Interviewer: The target is a bacterial plasmid stabilization protein: MKYNIELAQEAAADVDELFYADKKLLARILKKIESLADNPREGKALTGNHKGEFSLRVGAYRIVYELNTSGHIIFILTIKHRKHVY

The starting binder is a nanobody: EVQLVESGGGVVQPGGSLRLSCAASGFTFSSYNMYWYRQAAGIERELIASIMFLGITIYVDSVKGRFTISRDNSENTMYLQMNSLRAEDTGLYYCASSEGVAALVDDGPDYWGQGTLVTVSS

Predicted starting complex, target first:
């Protein structure tokens, strides 16, 4: 069963920034997010302060998301370069 | 045969609203990414709004907050709600579709409609 994709406000802003900064990278990221709908656990499960979140790689960028398995929702939290510090 | 048929264009005063529709046939609508492009006289077509088959939307800055793209997969129809219209919004509005996201960058959409004219004049 395919999951639905929802974007948090920060992730939506990240998409907008990428659209202007690097459309080719955005296209790759969107394609990867589409594949998550069929394989929601593809990302690496995070631990510690980010327990319950997953991280998926696209080049130097990371897509961080949560799963709502009961609602079949992939909730995209951020889309940022890996060098960003929490 | 693939068809994309736009409707809802017309003449409107600045500050007004229009709702464009794009009726699609000939492909699995729910699997396709959908786009609105706009072409002003003497300018290349520009992508202004996208809605992915999973619901992600993208807008260019010039329409963000004023235009809303949506889709109804049960009716094979995409919409563009245009509010707070300005003279610079005048142009030919095209519905477009693709199976992939290449339309966002270089290759353009796989399919195009014929366009519907929007004129914003005082």
């Amino acid at each position: 069963m395919k999951y639905n994709i929802e974007l948090a406000q920060e992730a939506a802003a990240d998409v907008d920034e990428l659209f202007y900064a690097d459309k080719k990278l955005l296209a790759r990221i969107l394609k990867k997010i589409e594949s998550l709908a069929d394989n929601p656990r593809e990302g690496k499960a995070l631990t510690g302060n980010h327990k319950g979140e997953f991280s998926l790689r696209v080049g130097a960028y990371r897509i961080v998301y949560e799963l709502n398995t009961s609602g079949h929702i992939i909730f995209i939290l951020t889309i940022k370069h890996r060098k960003h510090v929490y | 045969e693939v068809q994309l048929v736009e409707s809802g264009g017309g003449v409107v005063q600045p500050g007004g609203s229009l709702r464009l529709s794009c009726a699609a046939s000939g492909f699995t609508f729910s699997s396709y990414n959908m786009y609105w492009y706009r072409q002003a006289a003497g300018i290349e077509r520009e992508l202004i709004a996208s809605i992915m088959f999973l619901g992600i939307t993208i807008y260019v800055d010039s329409v963000k907050g004023r235009f809303t793209i949506s889709r109804d997969n049960s009716e094979n129809t995409m919409y563009l709600q245009m509010n707070s219209l300005r003279a610079e919004d005048t142009g030919l509005y095209y519905c477009a579709s693709s199976e992939g996201v290449a339309a966002l960058v270089d290759d353009g959409p796989d399919y195009w409609g014929q366009g519907t004219l929007v004129t914003v004049s005082s």

Where on the target does it sit?

Designer: On a mostly helical surface. Target helices supply the hydrophobic Val15, Phe19, Leu26, Ala27, Leu30 and Ile33, along with Asp16, Tyr20, Glu34 and several lysines, while a strand adds Ile5 and Leu7. The complexes are models, so structures and outcomes alike are computed rather than measured. Numbering is sequential along each chain, with no antibody scheme.

Interviewer: Each mutant is compared with the best design so far, the template. What happens with Val105 to Ile in CDR3?

Designer: Predicted binding is essentially unchanged, so the template stays. Valine rests against the target's Lys23 and Lys24, and isoleucine against Lys24 alone. The extra carbon seems to gain nothing beside these flexible side chains.

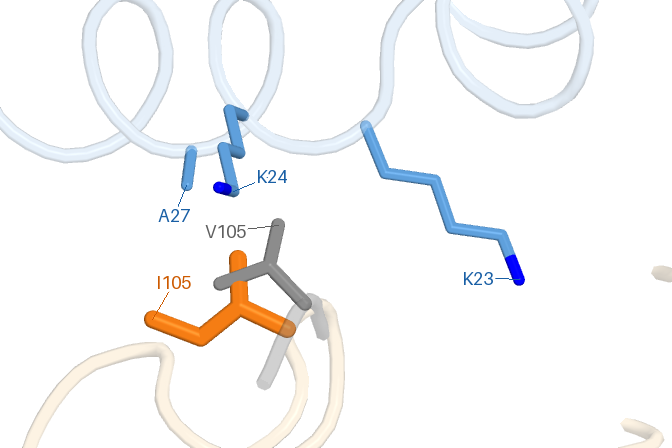
Val105 to Ile, with the old side chain gray, the new one orange, and target Lys23, Lys24 and Ala27 blue. Only one of the repeated predictions is pictured each time, with dashes for its possible hydrogen bonds; the text follows the consensus of the predictions, so the two can differ.

Interviewer: And Asn33 to Tyr in CDR1, with Leu54 to Gly in CDR2?

Designer: The calculation has no real preference, and neither is kept. Asn33 only grazes target Glu34, whereas tyrosine hydrogen-bonds to it. Glycine gives up most of leucine's contact with target Ile5 and Glu34, so a gain and a loss may cancel.

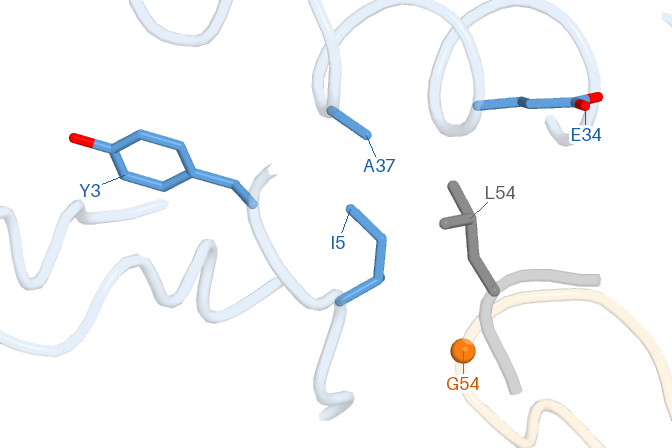
Leu54 to Gly, with target Tyr3, Ile5, Glu34 and Ala37.

Interviewer: What about Ile58 to Val in CDR2?

Designer: That is disfavored by the calculation. Isoleucine lies against the target's Val15 and Phe19, and the mutant cannot be placed reliably. Valine is one carbon smaller and probably fills this hydrophobic patch less well.

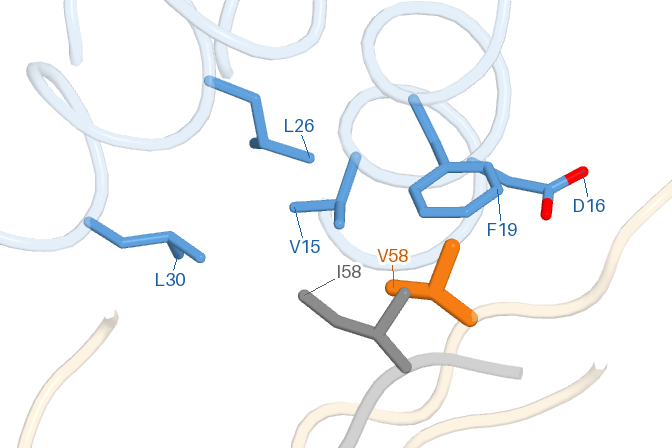
Ile58 to Val, with target Val15, Phe19, Leu26 and Leu30.

Interviewer: Met52 to Val, in the same loop?

Designer: Predicted binding stays about level, and methionine remains. It only brushes target Leu30, so there may be little to lose, although the valine's placement is uncertain.

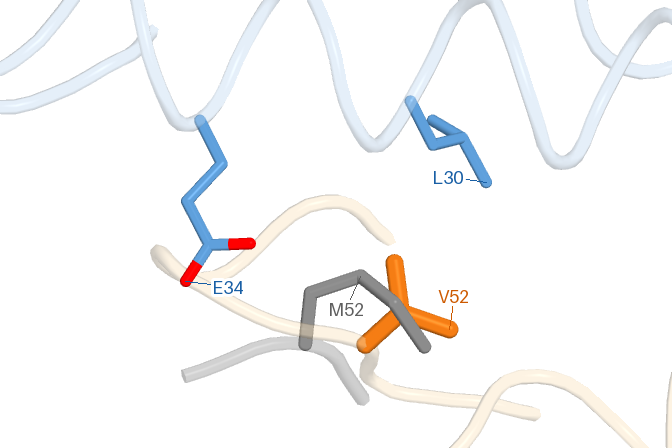
Met52 to Val, with target Leu30 and Glu34.

Interviewer: How does Tyr59 to Asn, also in CDR2, fare?

Designer: It is neither favored nor disfavored by the calculation, so the template holds. The tyrosine has no consistent target contact, which may explain why its ring is dispensable here. The mutant's geometry is unresolved.

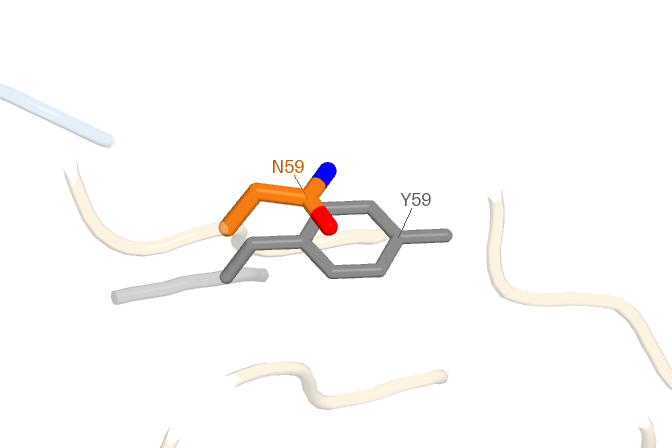
Tyr59 to Asn, with no target residue close enough to be drawn.

Interviewer: Leu54 to Phe, together with Asp106 to Phe in CDR3?

Designer: Predicted binding is much the same, and both are set aside. Leu54 meets target Ile5 and Glu34, while Asp106 scarcely reaches target Lys24. Neither new ring has a dependable position, so the contacts cannot explain the tie.

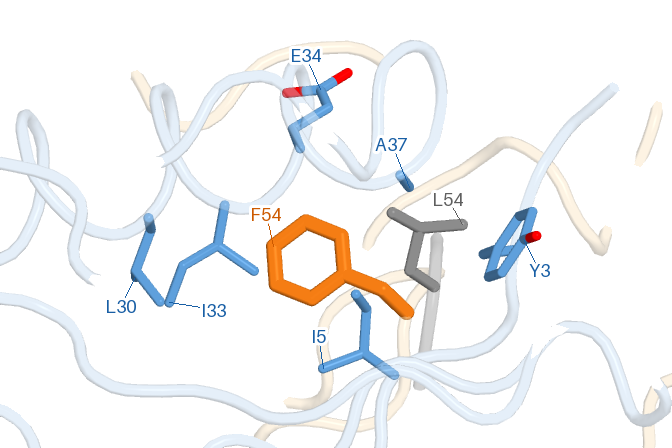
Leu54 to Phe, with target Ile5, Ile33 and Glu34.

Interviewer: What about Leu54 to Ile?

Designer: Predicted binding is improved, and this mutant becomes the template. Isoleucine keeps leucine's contacts with target Ile5 and Glu34 and adds target Ile33. The two side chains are the same size, so branching closer to the backbone seems to suit this spot between strand and helix.

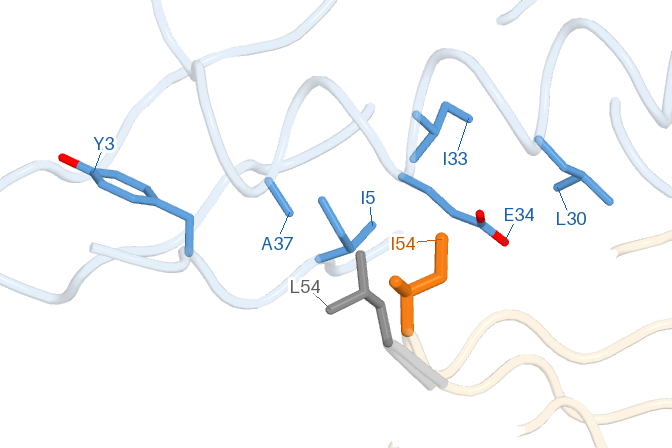
Leu54 to Ile, with target Ile5, Leu30, Ile33 and Glu34.

Interviewer: Ile56 to Leu with Tyr59 to Ser, both in CDR2?

Designer: The calculation disfavors the pair. Ile56 sits among the target's Leu7, Leu30 and Ile33, while Tyr59 now skims target Asp16, Phe19 and Tyr20. The mutant has no trustworthy placement. Disturbing the hydrophobic cluster is a plausible cost, but this pair cannot separate the two mutations.

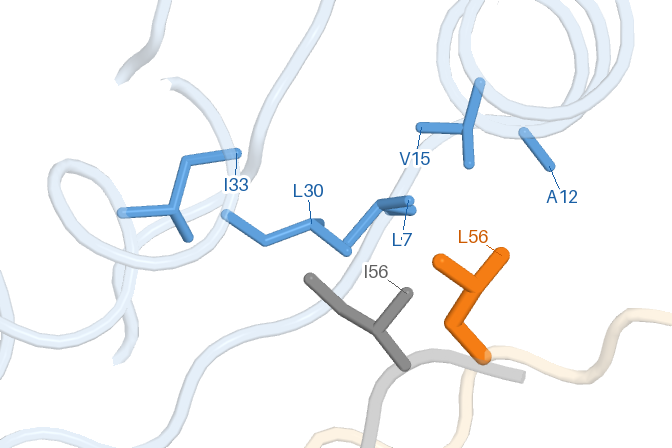
Ile56 to Leu, with target Leu7, Leu30 and Ile33.

Interviewer: And Phe53 to Ser with Ile56 to Phe, in that loop too?

Designer: Predicted binding is reduced. In the template, Phe53 leans on target Glu34 and Ile56 occupies that hydrophobic cluster. Serine may cover too little, or the new ring may crowd the cluster, but the modeled arrangement is too uncertain to tell.

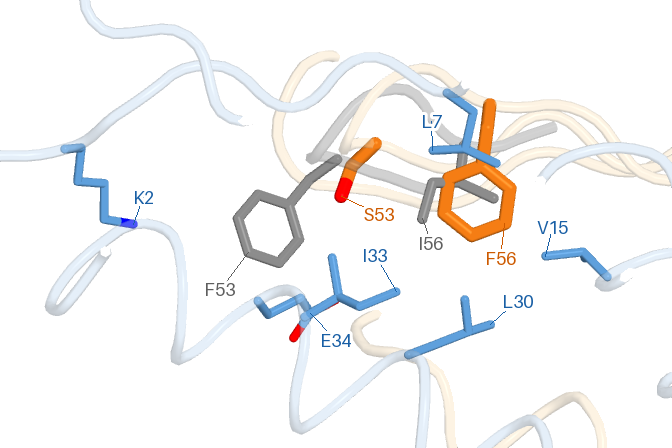
Ile56 to Phe and Phe53 to Ser, with target Leu7, Leu30, Ile33 and Glu34.

Interviewer: What does Ile56 to Leu do alone?

Designer: It is disfavored by the calculation, so the earlier loss needs no help from Ser59. Leucine cannot be located with confidence, but since it matches isoleucine in size and hydrophobicity, target Leu7, Leu30 and Ile33 appear to select for shape. Ile56 stays.

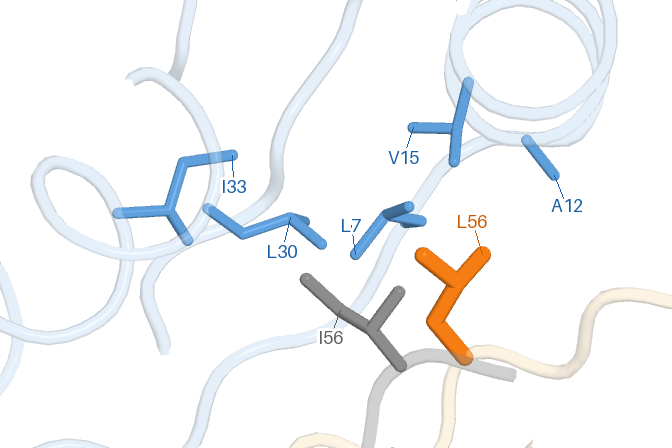
Ile56 to Leu, with target Leu7, Ala12, Val15, Leu30 and Ile33.

Interviewer: In CDR3, what about Val101 to Gln with Val105 to Ala?

Designer: The calculation favors this mutant, and both mutations enter the template. Glutamine retains valine's contacts with target Ala27 and Leu30, and its amide reaches target Glu34 for a hydrogen bond. Ala105 only grazes target Lys24 and Ala27, where valine rests on Lys23 and Lys24. Meanwhile the binder's Leu104 settles against target Phe19, Leu26 and Ala27. The loop may be seating differently, though neither mutation can be credited alone.

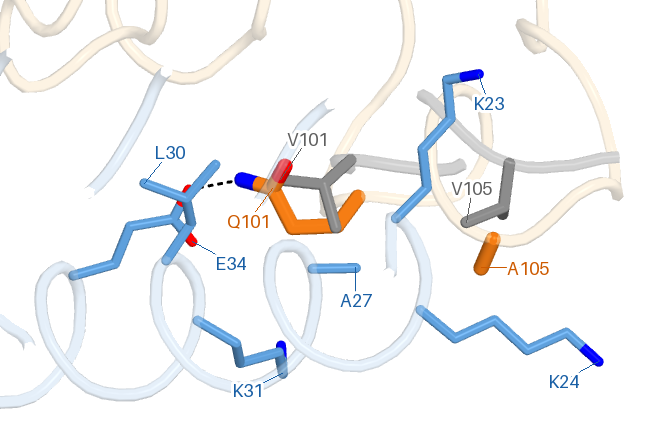
Val101 to Gln and Val105 to Ala, with target Lys23, Lys24, Ala27, Leu30 and Glu34.

Interviewer: How about Leu104 to Asp?

Designer: Predicted binding is sharply reduced. Leucine covers the target's Phe19, Leu26 and Ala27, and the mutant finds no convincing placement. A carboxylate there would probably have to shed water against nonpolar groups that offer no hydrogen bonds in return.

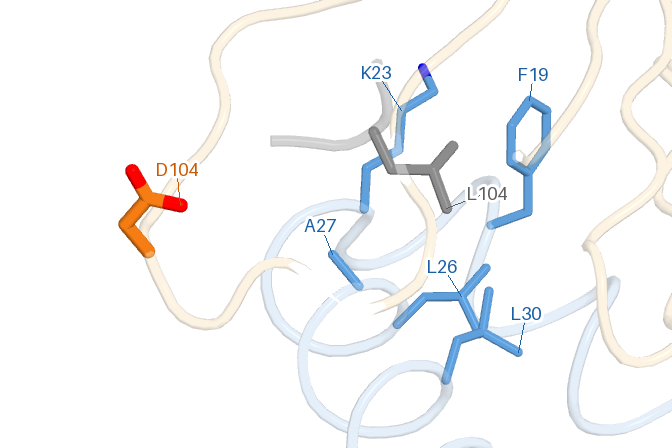
Leu104 to Asp, laid onto the earlier design's pose, with target Phe19, Lys23, Leu26 and Ala27.

Interviewer: Asn33 to Tyr, now paired with Tyr59 to Leu?

Designer: The calculation strongly disfavors it. In this template Asn33 hydrogen-bonds to target Glu34, and Tyr59 lightly touches target Tyr20. The mutant's contacts are uncertain. Tyr33 is tolerated alongside Gly54 in the starting background, so it may lack room here, but Leu59 could also contribute.

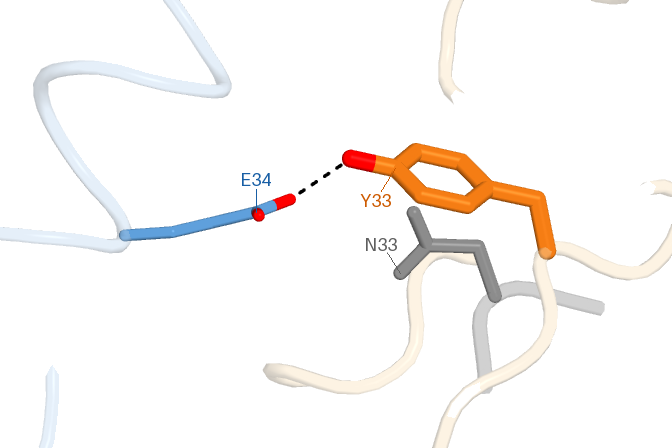
Asn33 to Tyr, with target Glu34.

Interviewer: Met52 to Trp with Ile58 to Thr?

Designer: Predicted binding is greatly reduced, and no reliable arrangement emerges. Threonine puts a smaller, polar group where isoleucine meets target Val15 and Phe19. Tryptophan adds considerable bulk where methionine just reaches target Leu30. Either could be costly.

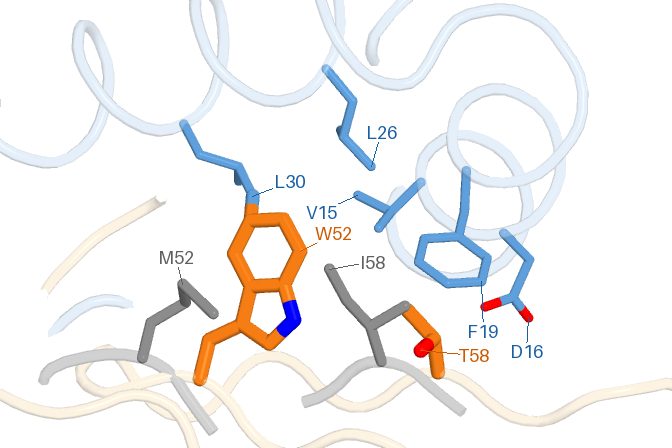
Ile58 to Thr and Met52 to Trp, with target Val15, Phe19 and Leu30.

Interviewer: What if Ile54 goes back to Leu?

Designer: The reversal is disfavored by the calculation. Leucine keeps target Ile5 and Glu34 but trades target Ile33 for Ala37. Isoleucine is thus preferred with either version of CDR3, which supports the idea that reaching Ile33 matters.

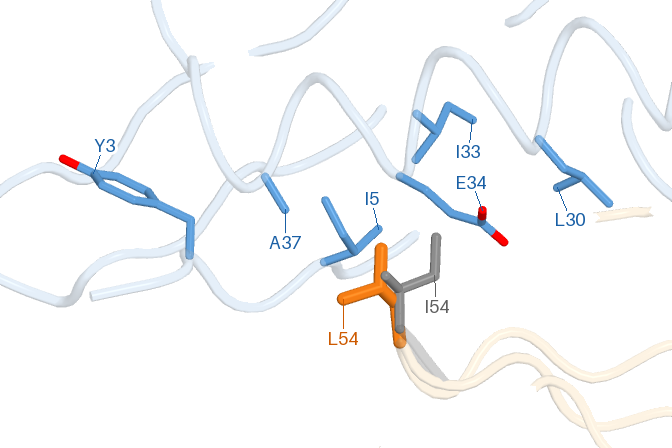
Ile54 to Leu, with target Ile5, Ile33, Glu34 and Ala37.

Interviewer: And Ile56 to Leu with Ile58 to Phe?

Designer: There is a large reduction in predicted binding. The two isoleucines span the target's Leu7, Leu30, Ile33, Val15 and Phe19, and their replacements cannot be positioned reliably. Leu56 is already disfavored alone in an earlier template. A ring at 58 may add crowding, but its share is unknown.

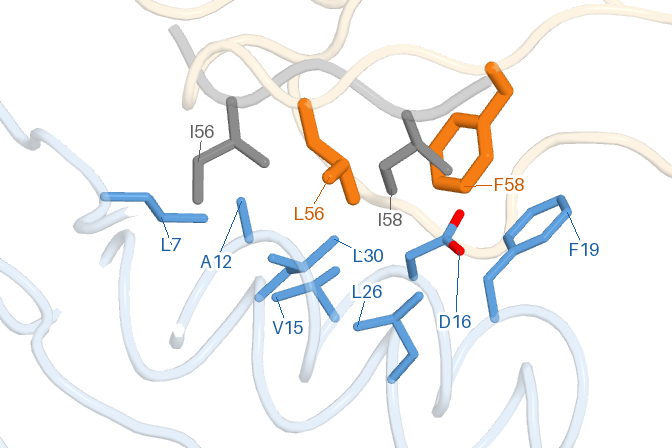
Ile56 to Leu and Ile58 to Phe, with target Leu7, Val15, Phe19, Leu30 and Ile33.

Interviewer: Glu99 to Arg with Gln101 to Tyr, both in CDR3?

Designer: Predicted binding is greatly improved, making this the template. Tyrosine preserves glutamine's contacts with target Ala27 and Leu30 and the hydrogen bond to Glu34, and it also lies against target Lys31 and Glu34. A broad ring with a polar tip seems well suited to this partly hydrophobic, partly charged helix face.

Elsewhere, the binder's Ala105 gains contact with target Lys24, while Ile54 eases away from target Ile5, and Leu104 from target Phe19 and Leu26. Neither residue at 99 touches the target consistently, but the charge reversal could affect the loop or act at a distance, so tyrosine cannot take sole credit.

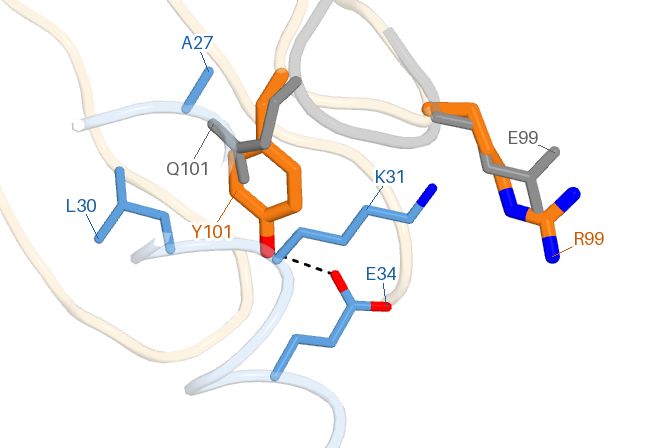
Gln101 to Tyr and Glu99 to Arg, with target Ala27, Leu30, Lys31 and Glu34.

Interviewer: What about Ile54 to Val with Leu104 to Thr?

Designer: That pair is heavily disfavored by the calculation. Valine keeps target Glu34 and gains contact with target Ile5, including a hydrogen bond between backbones, but loses target Ile33. Thr104 rests on target Lys23 and Lys24, whereas leucine skims Phe19, Lys23 and Leu30. The binder's Tyr101 also loses target Lys31 and its hydrogen bond to Glu34, and Ala105 loses target Lys24. The local gains apparently fail to cover these wider losses.

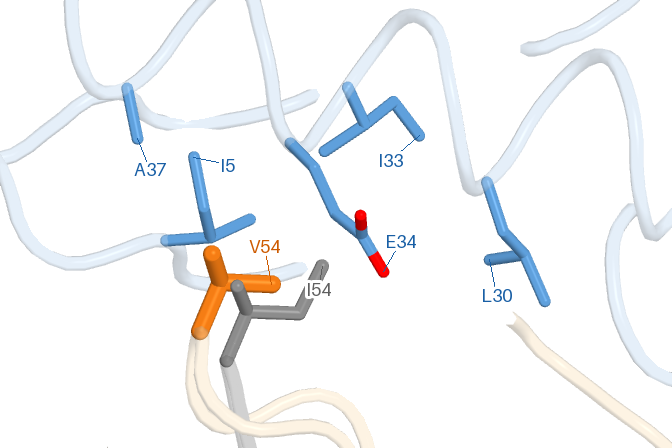
Ile54 to Val, with target Ile5, Leu30, Ile33 and Glu34.

Interviewer: Which design comes out best overall?

Designer: The one carrying Leu54 to Ile, Glu99 to Arg, Val101 to Tyr and Val105 to Ala. Its predicted binding is greatly improved over the start, with moderate confidence in the modeled interface.

Its sequence is: EVQLVESGGGVVQPGGSLRLSCAASGFTFSSYNMYWYRQAAGIERELIASIMFIGITIYVDSVKGRFTISRDNSENTMYLQMNSLRAEDTGLYYCASSRGYAALADDGPDYWGQGTLVTVSS

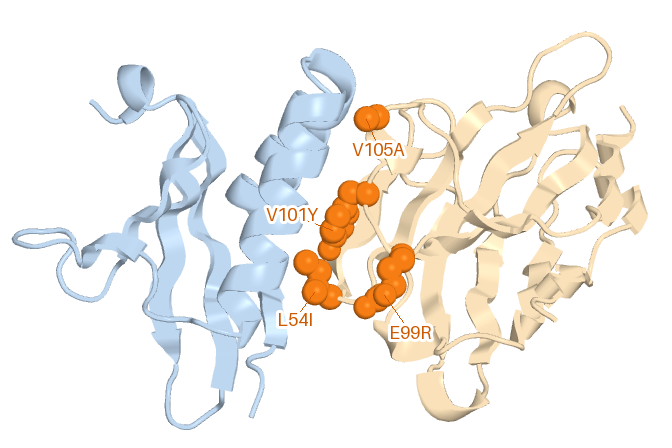
The whole final complex, with the target pale blue, the binder pale orange and side chains that differ from the start as orange spheres.

Interviewer: So what does this target want from a binder?

Designer: The predictions favor closely fitted hydrophobic side chains in CDR2: Ile54 against target Ile33, Ile56 among target Leu7, Leu30 and Ile33, and Ile58 on target Val15 and Phe19. In CDR3 they favor a residue at 101 that covers target Ala27 and Leu30 while hydrogen-bonding to Glu34. Tyrosine does best, in the company of Arg99 and a small Ala105, with leucine retained at 104.

Around that core in the model, the binder's Met52 meets target Leu30, and Phe53 target Glu34. Framework Leu47 and Val60 contact target Phe19, and framework Asp61 makes a backbone hydrogen bond with target Tyr20. Salt bridges join binder Lys64 to target Asp16 and binder Asp106 to target Lys23. No mutant tests the framework contacts.

The predictions argue against shortening Ile58, swapping isoleucine for leucine at 54 or 56, and putting a negative charge at 104. Pairs that bring an aromatic ring to 56 or 58, or threonine to 58 or 104, are also disfavored. On this surface, hydrophobic side chains appear to need the matching size and branching as well.